Changing a minibinder against a phosphopantetheine-containing protein

The target is a phosphopantetheine-containing protein from Actinomycetes.

Target sequence: MAVYEGAVAQVWADVIGVDVSEVDTVTSFFDVGGNSFLLIKLVDELNSVLGIETDIVALLEYSTIEEFVAHCNSRLDRAESEPA

Starting binder sequence: SAIKQFQINIIIIIIPALIEYLESKKGKKVSDRFIKKIHDVLKFLFNEVKNVIDNEDDNEEIAKEYDDVSKSDDLDDMIKFLEFLLDILKKQQ

Folding the sequences together gives this model.
């Protein structure tokens, strides 16, 4: 299943406690006032809501929504094409 | 408190992962955007550690080390700061 910016932005907004219209897809999670608890919650919500396998390191490297979405879709494409 | 200890445990997990990540970037060409991302993460961790450390001498030292690293683009300086934070946090356990 493809990962969409709108879906990730909604999870991000819910975790931070802002309206999704206030979320900038090119601003780092670490720049918008998140904390370590919210970071763990974000990882958990992304995995549960979007059905993906992400972790803290992925968010450190791909810390904006735009970067994170591109990363997830790259991984999903590889995982779907590989044998079980 | 249980919440404070939970935050300490989370930060103790985050810091080694970030150190390993930065070590993987040593010797490679890194962009100004990458450096800014790391500074944002260091600022995030600095604020988190300040919130969980009660010792005034430790907090003063943390602020001094953060001020130094915030002016540096050297990945080794960033790694040293992270190792310093990790040592401080492990004393709290």

All structures and effects described here come from computer models, and none has been checked by experiment.

Problem: If we change binder Phe44 to Tyr, does binding go down?

Solution: Yes, it is predicted to drop, so the starting design remains the baseline. In the binder's second helix, Phe44 lies against target Phe30, Gly34, Asn35 and Ser36. Tyrosine adds only a hydroxyl, but the variant cannot be placed reliably on the target, leaving the cause unclear.

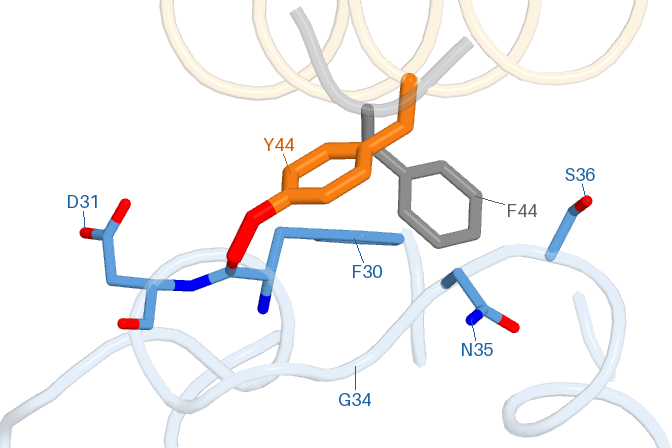
Phe44 to Tyr near target Phe30, Asn35 and Ser36, with the old side chain gray, the new one orange and target residues blue. Only one of the repeated predictions is pictured each time, with dashes for its possible hydrogen bonds; a bond that most other predictions lack is treated as absent in the text.

Problem: Does changing Ile14 to Val hurt the binder's binding?

Solution: No, it is predicted to help, and this variant becomes the baseline. Ile14, in the first helix, only grazes target Ser36, Leu39 and Ile56. Valine settles against target Ser36 and Ile40, although binder Phe44 loses touch with Ser36. A shorter hydrophobic side chain may let the helix sit more snugly.

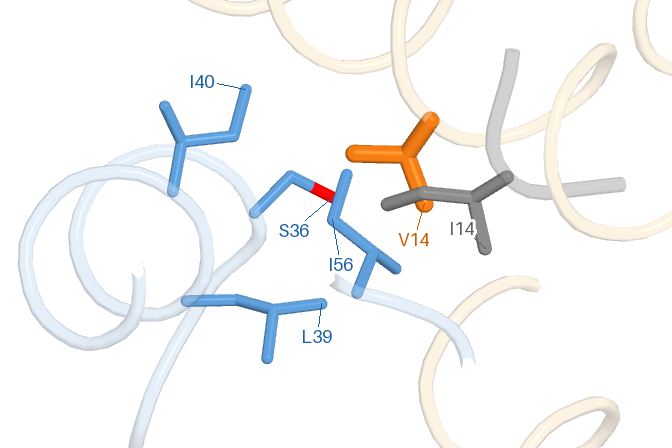
Ile14 to Val, with target Ser36, Leu39, Ile40 and Ile56.

Problem: Briefly, what do binder Leu18 to Glu and Tyr21 to Gln do to binding?

Solution: They greatly impair predicted binding, and the baseline stays. Further along the first helix, Leu18 rests on target Leu60, while Tyr21 touches target Val57 and hydrogen-bonds to target Glu61. The variant has no dependable modelled position. Putting a charge against a leucine and removing a ring could both be costly.

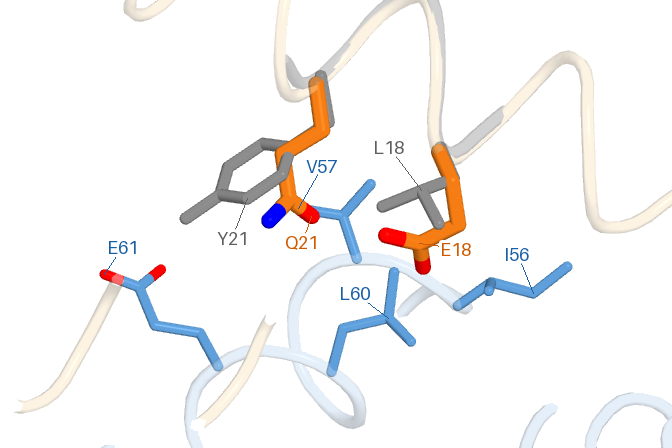
Leu18 to Glu and Tyr21 to Gln, laid onto the earlier design's pose, with target Val57, Leu60 and Glu61.

Problem: If we introduce Phe44 to Lys and Glu48 to Arg in the binder, does binding go down?

Solution: Yes, the prediction falls sharply, and neither change is kept. In the baseline, Phe44 covers target Phe30, and Glu48, a turn away, hydrogen-bonds to both the side chain and backbone of target Ser36. How the variant would sit is uncertain. Lysine is probably a poor substitute for the ring, and arginine cannot accept hydrogen bonds as a carboxylate does.

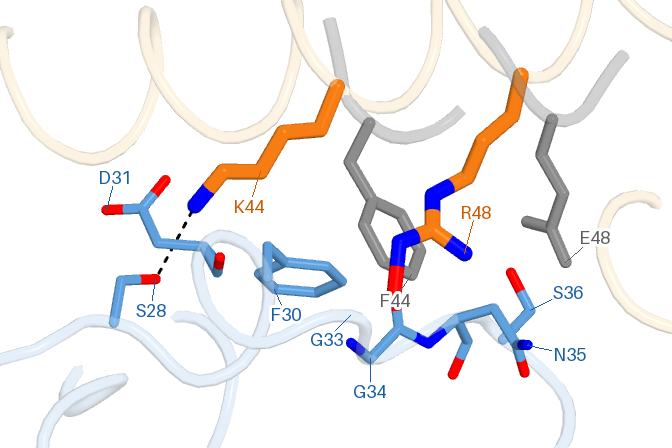
Phe44 to Lys and Glu48 to Arg, with target Phe30, Gly34, Asn35 and Ser36.

Problem: Do Ile11 to Leu and Tyr21 to Asp hurt the binder's binding?

Solution: Yes, predicted binding suffers badly, so the baseline stands. Ile11, in the first helix, only brushes target Ser36, whereas Tyr21 engages target Val57 and Glu61. No trustworthy arrangement emerges for the variant. Aspartate could be repelled by Glu61, though the leucine may also contribute.

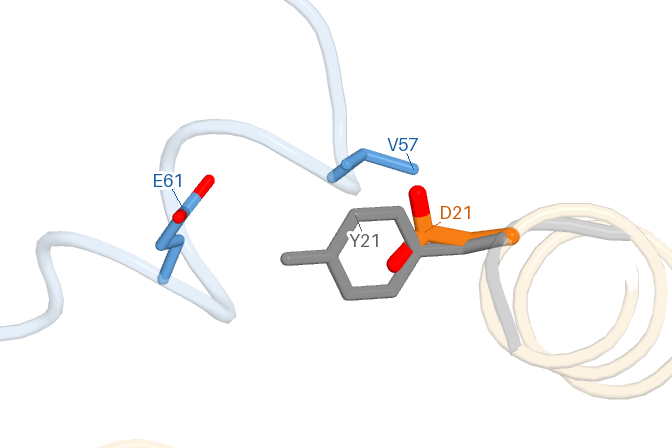
Tyr21 to Asp, laid onto the earlier design's pose, with target Val57 and Glu61.

Problem: Briefly, how do binder Tyr21 to Asn and Lys37 to Glu affect binding?

Solution: They impair it severely in the model, and both are dropped. Lys37, in the second helix, forms a salt bridge with target Glu67 and a hydrogen bond with target Ser63. The variant's placement is unresolved, but glutamate would presumably turn that attraction into repulsion. Asparagine also lacks the ring that meets target Val57.

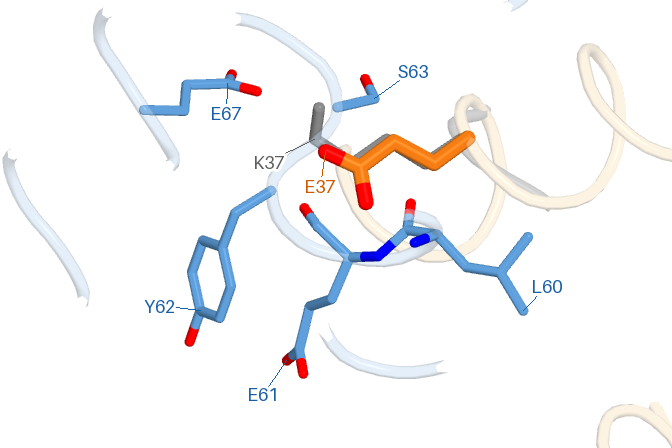
Lys37 to Glu, laid onto the earlier design's pose, with target Glu61, Ser63 and Glu67.

Problem: If we change binder Ile11 to Tyr and Val14 to Leu, does binding go down?

Solution: Yes, a large drop is predicted, and the baseline is unchanged. Ile11 skims target Ser36, and Val14 fits against Ser36 and target Ile40. The model finds no convincing fit for the variant. Both replacements are larger, so crowding is plausible, but either could be responsible.

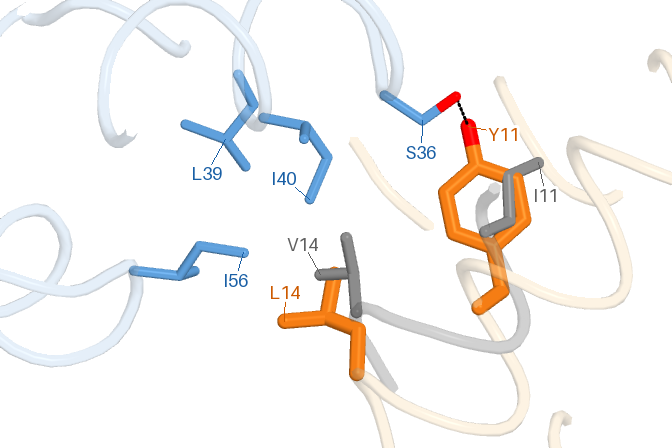
Ile11 to Tyr and Val14 to Leu, with target Ser36, Leu39, Ile40 and Ile56.

Problem: Do Ile10 to Ala and Tyr21 to His hurt the binder's binding?

Solution: No, they are predicted to help greatly, giving a new baseline. In the first helix, Ala10 still touches target Ser36 and Phe37, and His21 retains the contact with target Val57 and the hydrogen bond to target Glu61. Binder Val14 now reaches target Ile56 and binder Phe34 meets Glu61, while binder Phe6 loses touch with target Phe37. Smaller side chains may let the helices seat better without giving up the anchors, although neither change can be credited alone.

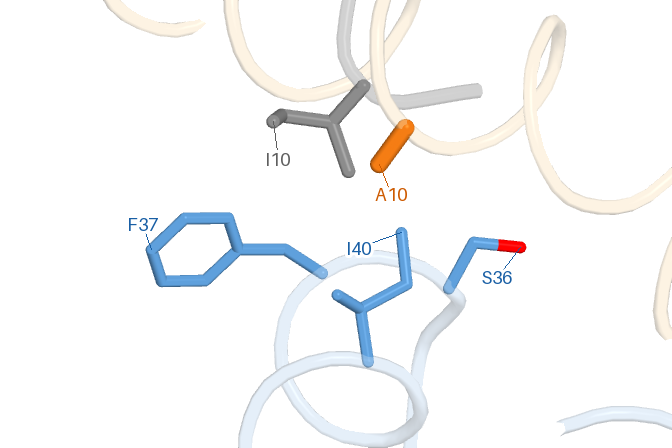
Ile10 to Ala, with target Ser36, Phe37 and Ile40.

Problem: Briefly, what does binder Gln7 to Met do to binding?

Solution: It has essentially no predicted effect and is not kept. Gln7, early in the first helix, has no lasting contact with the target. Methionine reaches target Asn35, but a nonpolar side chain may gain little from touching this polar loop residue.

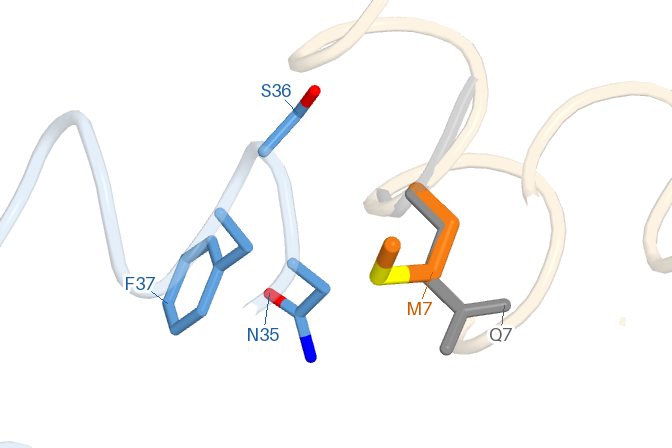
Gln7 to Met, with target Asn35, Ser36 and Phe37.

Problem: If we introduce Ala10 to Glu and Leu45 to Met in the binder, does binding go down?

Solution: Yes, it drops in the model, so the baseline stays. Glu10 keeps alanine's contacts with target Ser36 and Phe37 and adds target Ile40. Met45, in the second helix, grazes Ser36 just as leucine does. Binder Phe6 regains Phe37, and target Leu60 trades binder Leu18 for binder Phe44. A charge beside hydrophobic residues may cost more than the added contacts repay, though the methionine's part is unknown.

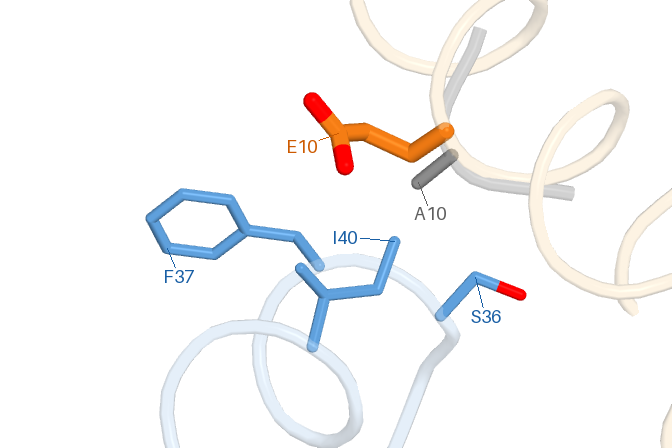
Ala10 to Glu, with target Ser36, Phe37 and Ile40.

Problem: Do Phe44 to Tyr and Glu48 to Asp hurt the binder's binding?

Solution: No, they help predicted binding, and both enter the baseline. Tyr44 keeps target Phe30 and Asn35, gives up Gly34, reaches Leu60 and Ser36, and hydrogen-bonds to Ser36. The shorter Asp48 preserves glutamate's hydrogen bonds to that serine's side chain and backbone. Binder Val14 loses target Ile40.

Tyrosine alone fared worse in the starting design. Aspartate may leave room for its hydroxyl, but binder positions 10, 14 and 21 also differ now, so the reversal cannot be assigned to Asp48.

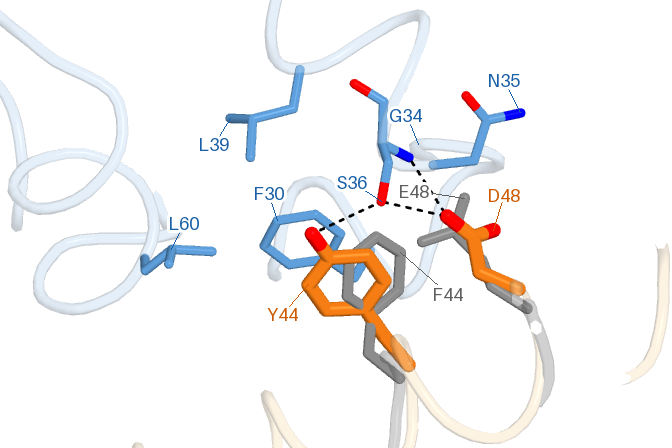
Phe44 to Tyr and Glu48 to Asp, with target Phe30, Asn35, Ser36 and Leu60.

Problem: Briefly, how do binder Ile11 to Ala and Phe34 to Tyr affect binding?

Solution: They strongly impair computed binding and are discarded. Ala11 brushes target Ser36 as isoleucine does, but Tyr34, in the second helix, loses phenylalanine's contact with target Glu61. Hydrogen bonds from binder His21 to Glu61 and from binder Lys37 to target Ser63 disappear, as does binder Tyr44's contact with target Leu60. Binder Val14 regains target Ile40. The losses suggest loosening around Glu61, which either change might cause.

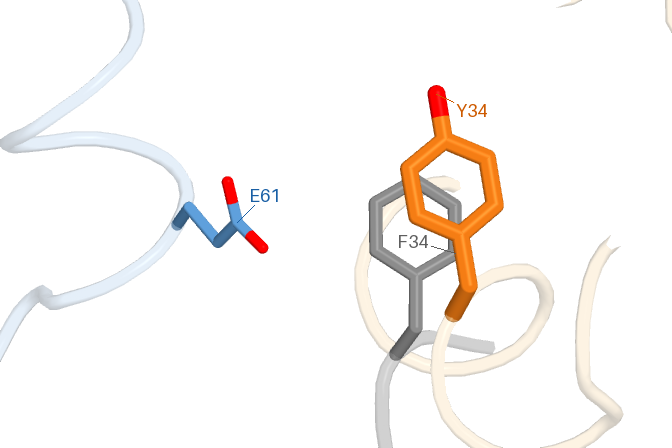
Phe34 to Tyr, with target Glu61.

Problem: If we change binder Phe6 to Ile and Leu18 to Tyr, does binding go down?

Solution: Yes, it is expected to drop, and the baseline stands. Both first-helix positions keep their baseline partners, with Ile6 against target Phe37 and Tyr18 against target Leu60. Binder Val14 even regains target Ile40, and binder Tyr44 adds a hydrogen bond to the backbone of target Ser36. These contacts do not explain the decline.

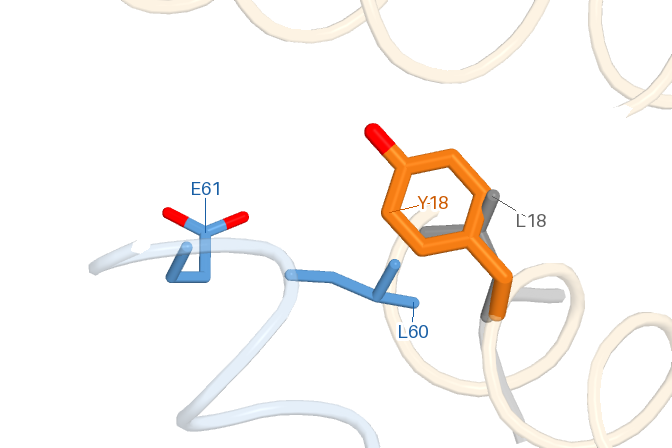
Leu18 to Tyr, with target Leu60 and Glu61.

Problem: With Tyr44 and Asp48 in place, does Gln7 to Met hurt the binder's binding?

Solution: Yes, here it hurts predicted binding, so glutamine stays. Where Gln7 has no steady partner, Met7 touches target Asn35 and Phe37, and binder Val14 recovers target Ile40. However, binder Tyr44 loses its contact with Asn35 and its hydrogen bond to target Ser36. Methionine may disturb an arrangement that was absent when the same change proved neutral.

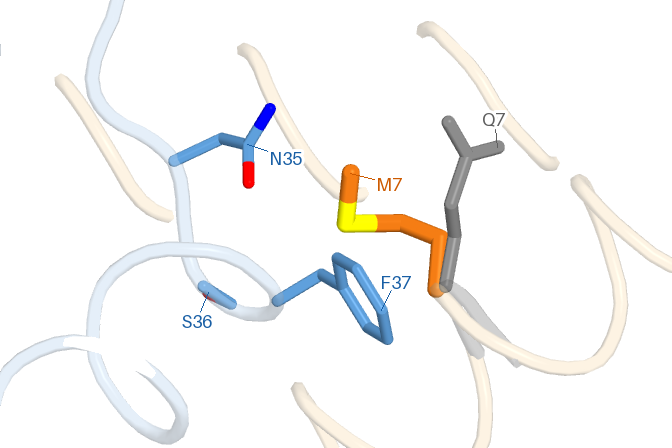
Gln7 to Met, with target Asn35, Ser36 and Phe37.

Problem: Briefly, what do binder Arg33 to Phe and Tyr44 to Arg do to binding?

Solution: They impair it heavily in the prediction, and neither is retained. Arg33, in the second helix, lightly touches target Glu61 and Tyr62, while Tyr44 spans target Phe30, Asn35, Ser36 and Leu60. The variant cannot be positioned with confidence. As with lysine earlier, a charge probably suits position 44 poorly, though removing a positive charge near Glu61 may matter too.

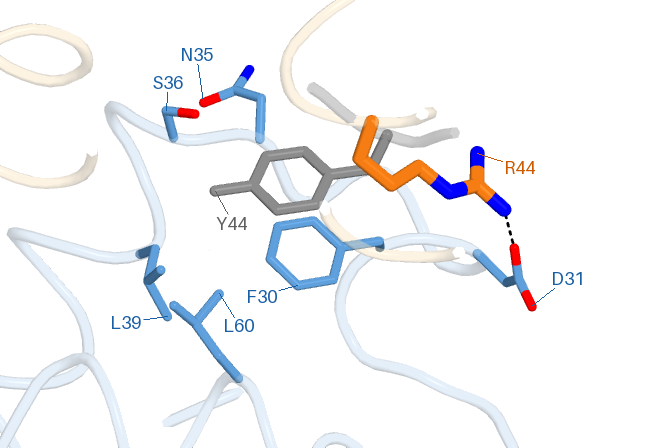
Tyr44 to Arg, with target Phe30, Asn35, Ser36 and Leu60.

Problem: If we introduce Asn47 to Arg and Gln92 to Asn in the binder, does binding go down?

Solution: No, predicted binding holds steady, and the baseline is kept. Asn47, in the second helix, has no regular partner, whereas Arg47 hydrogen-bonds to the backbone of target Phe30 and Gly34. Binder Tyr44 meanwhile loses its packing against target Asn35 and Ser36, perhaps offsetting the gain. Position 92, in the fourth helix, makes no steady target contact with either residue.

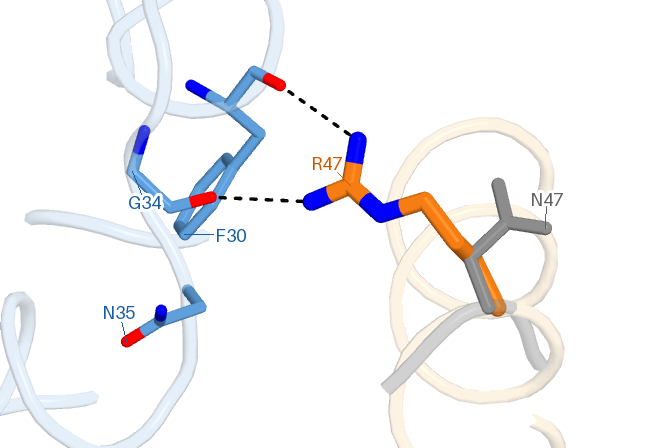
Asn47 to Arg, with target Phe30, Gly34 and Asn35.

The best design carries Ile10 to Ala, Ile14 to Val, Tyr21 to His, Phe44 to Tyr and Glu48 to Asp. It is predicted to bind far better than the starting design, with a confidently modelled interface.

Final binder sequence: SAIKQFQINAIIIVIPALIEHLESKKGKKVSDRFIKKIHDVLKYLFNDVKNVIDNEDDNEEIAKEYDDVSKSDDLDDMIKFLEFLLDILKKQQ

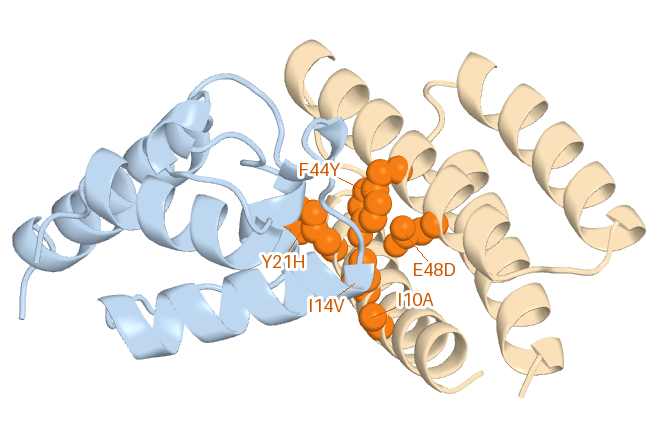
The whole final complex, with the target pale blue, the binder pale orange and side chains that differ from the start as orange spheres.

Along the binder's first helix, the predictions favor small nonpolar side chains facing target Ser36 and its neighbors: alanine at 10 and valine at 14. Binder Phe6, Ile13 and Leu18 cover target Phe37, Ile40 and Leu60, respectively. At binder position 21, they favor a ring that can touch target Val57 and hydrogen-bond to target Glu61, with histidine in the best design.

On the second helix, they favor keeping Phe34 against target Glu61, a positive Lys37 beside target Ser63 and Glu67, and a hydrophobic Val41 against target Leu60. An aromatic residue at 44 covers target Phe30, and a carboxylate at 48 hydrogen-bonds to target Ser36, with tyrosine and aspartate favored as a pair.

The predictions argue against charges at binder positions 10, 18 and 44, an acid at 37, Gln, Asn or Asp at 21, and added bulk at 11 and 14, although each was tried only alongside another change. Extra contacts from positions 7 and 47 bring no predicted gain, so a new contact is best judged together with whatever it displaces.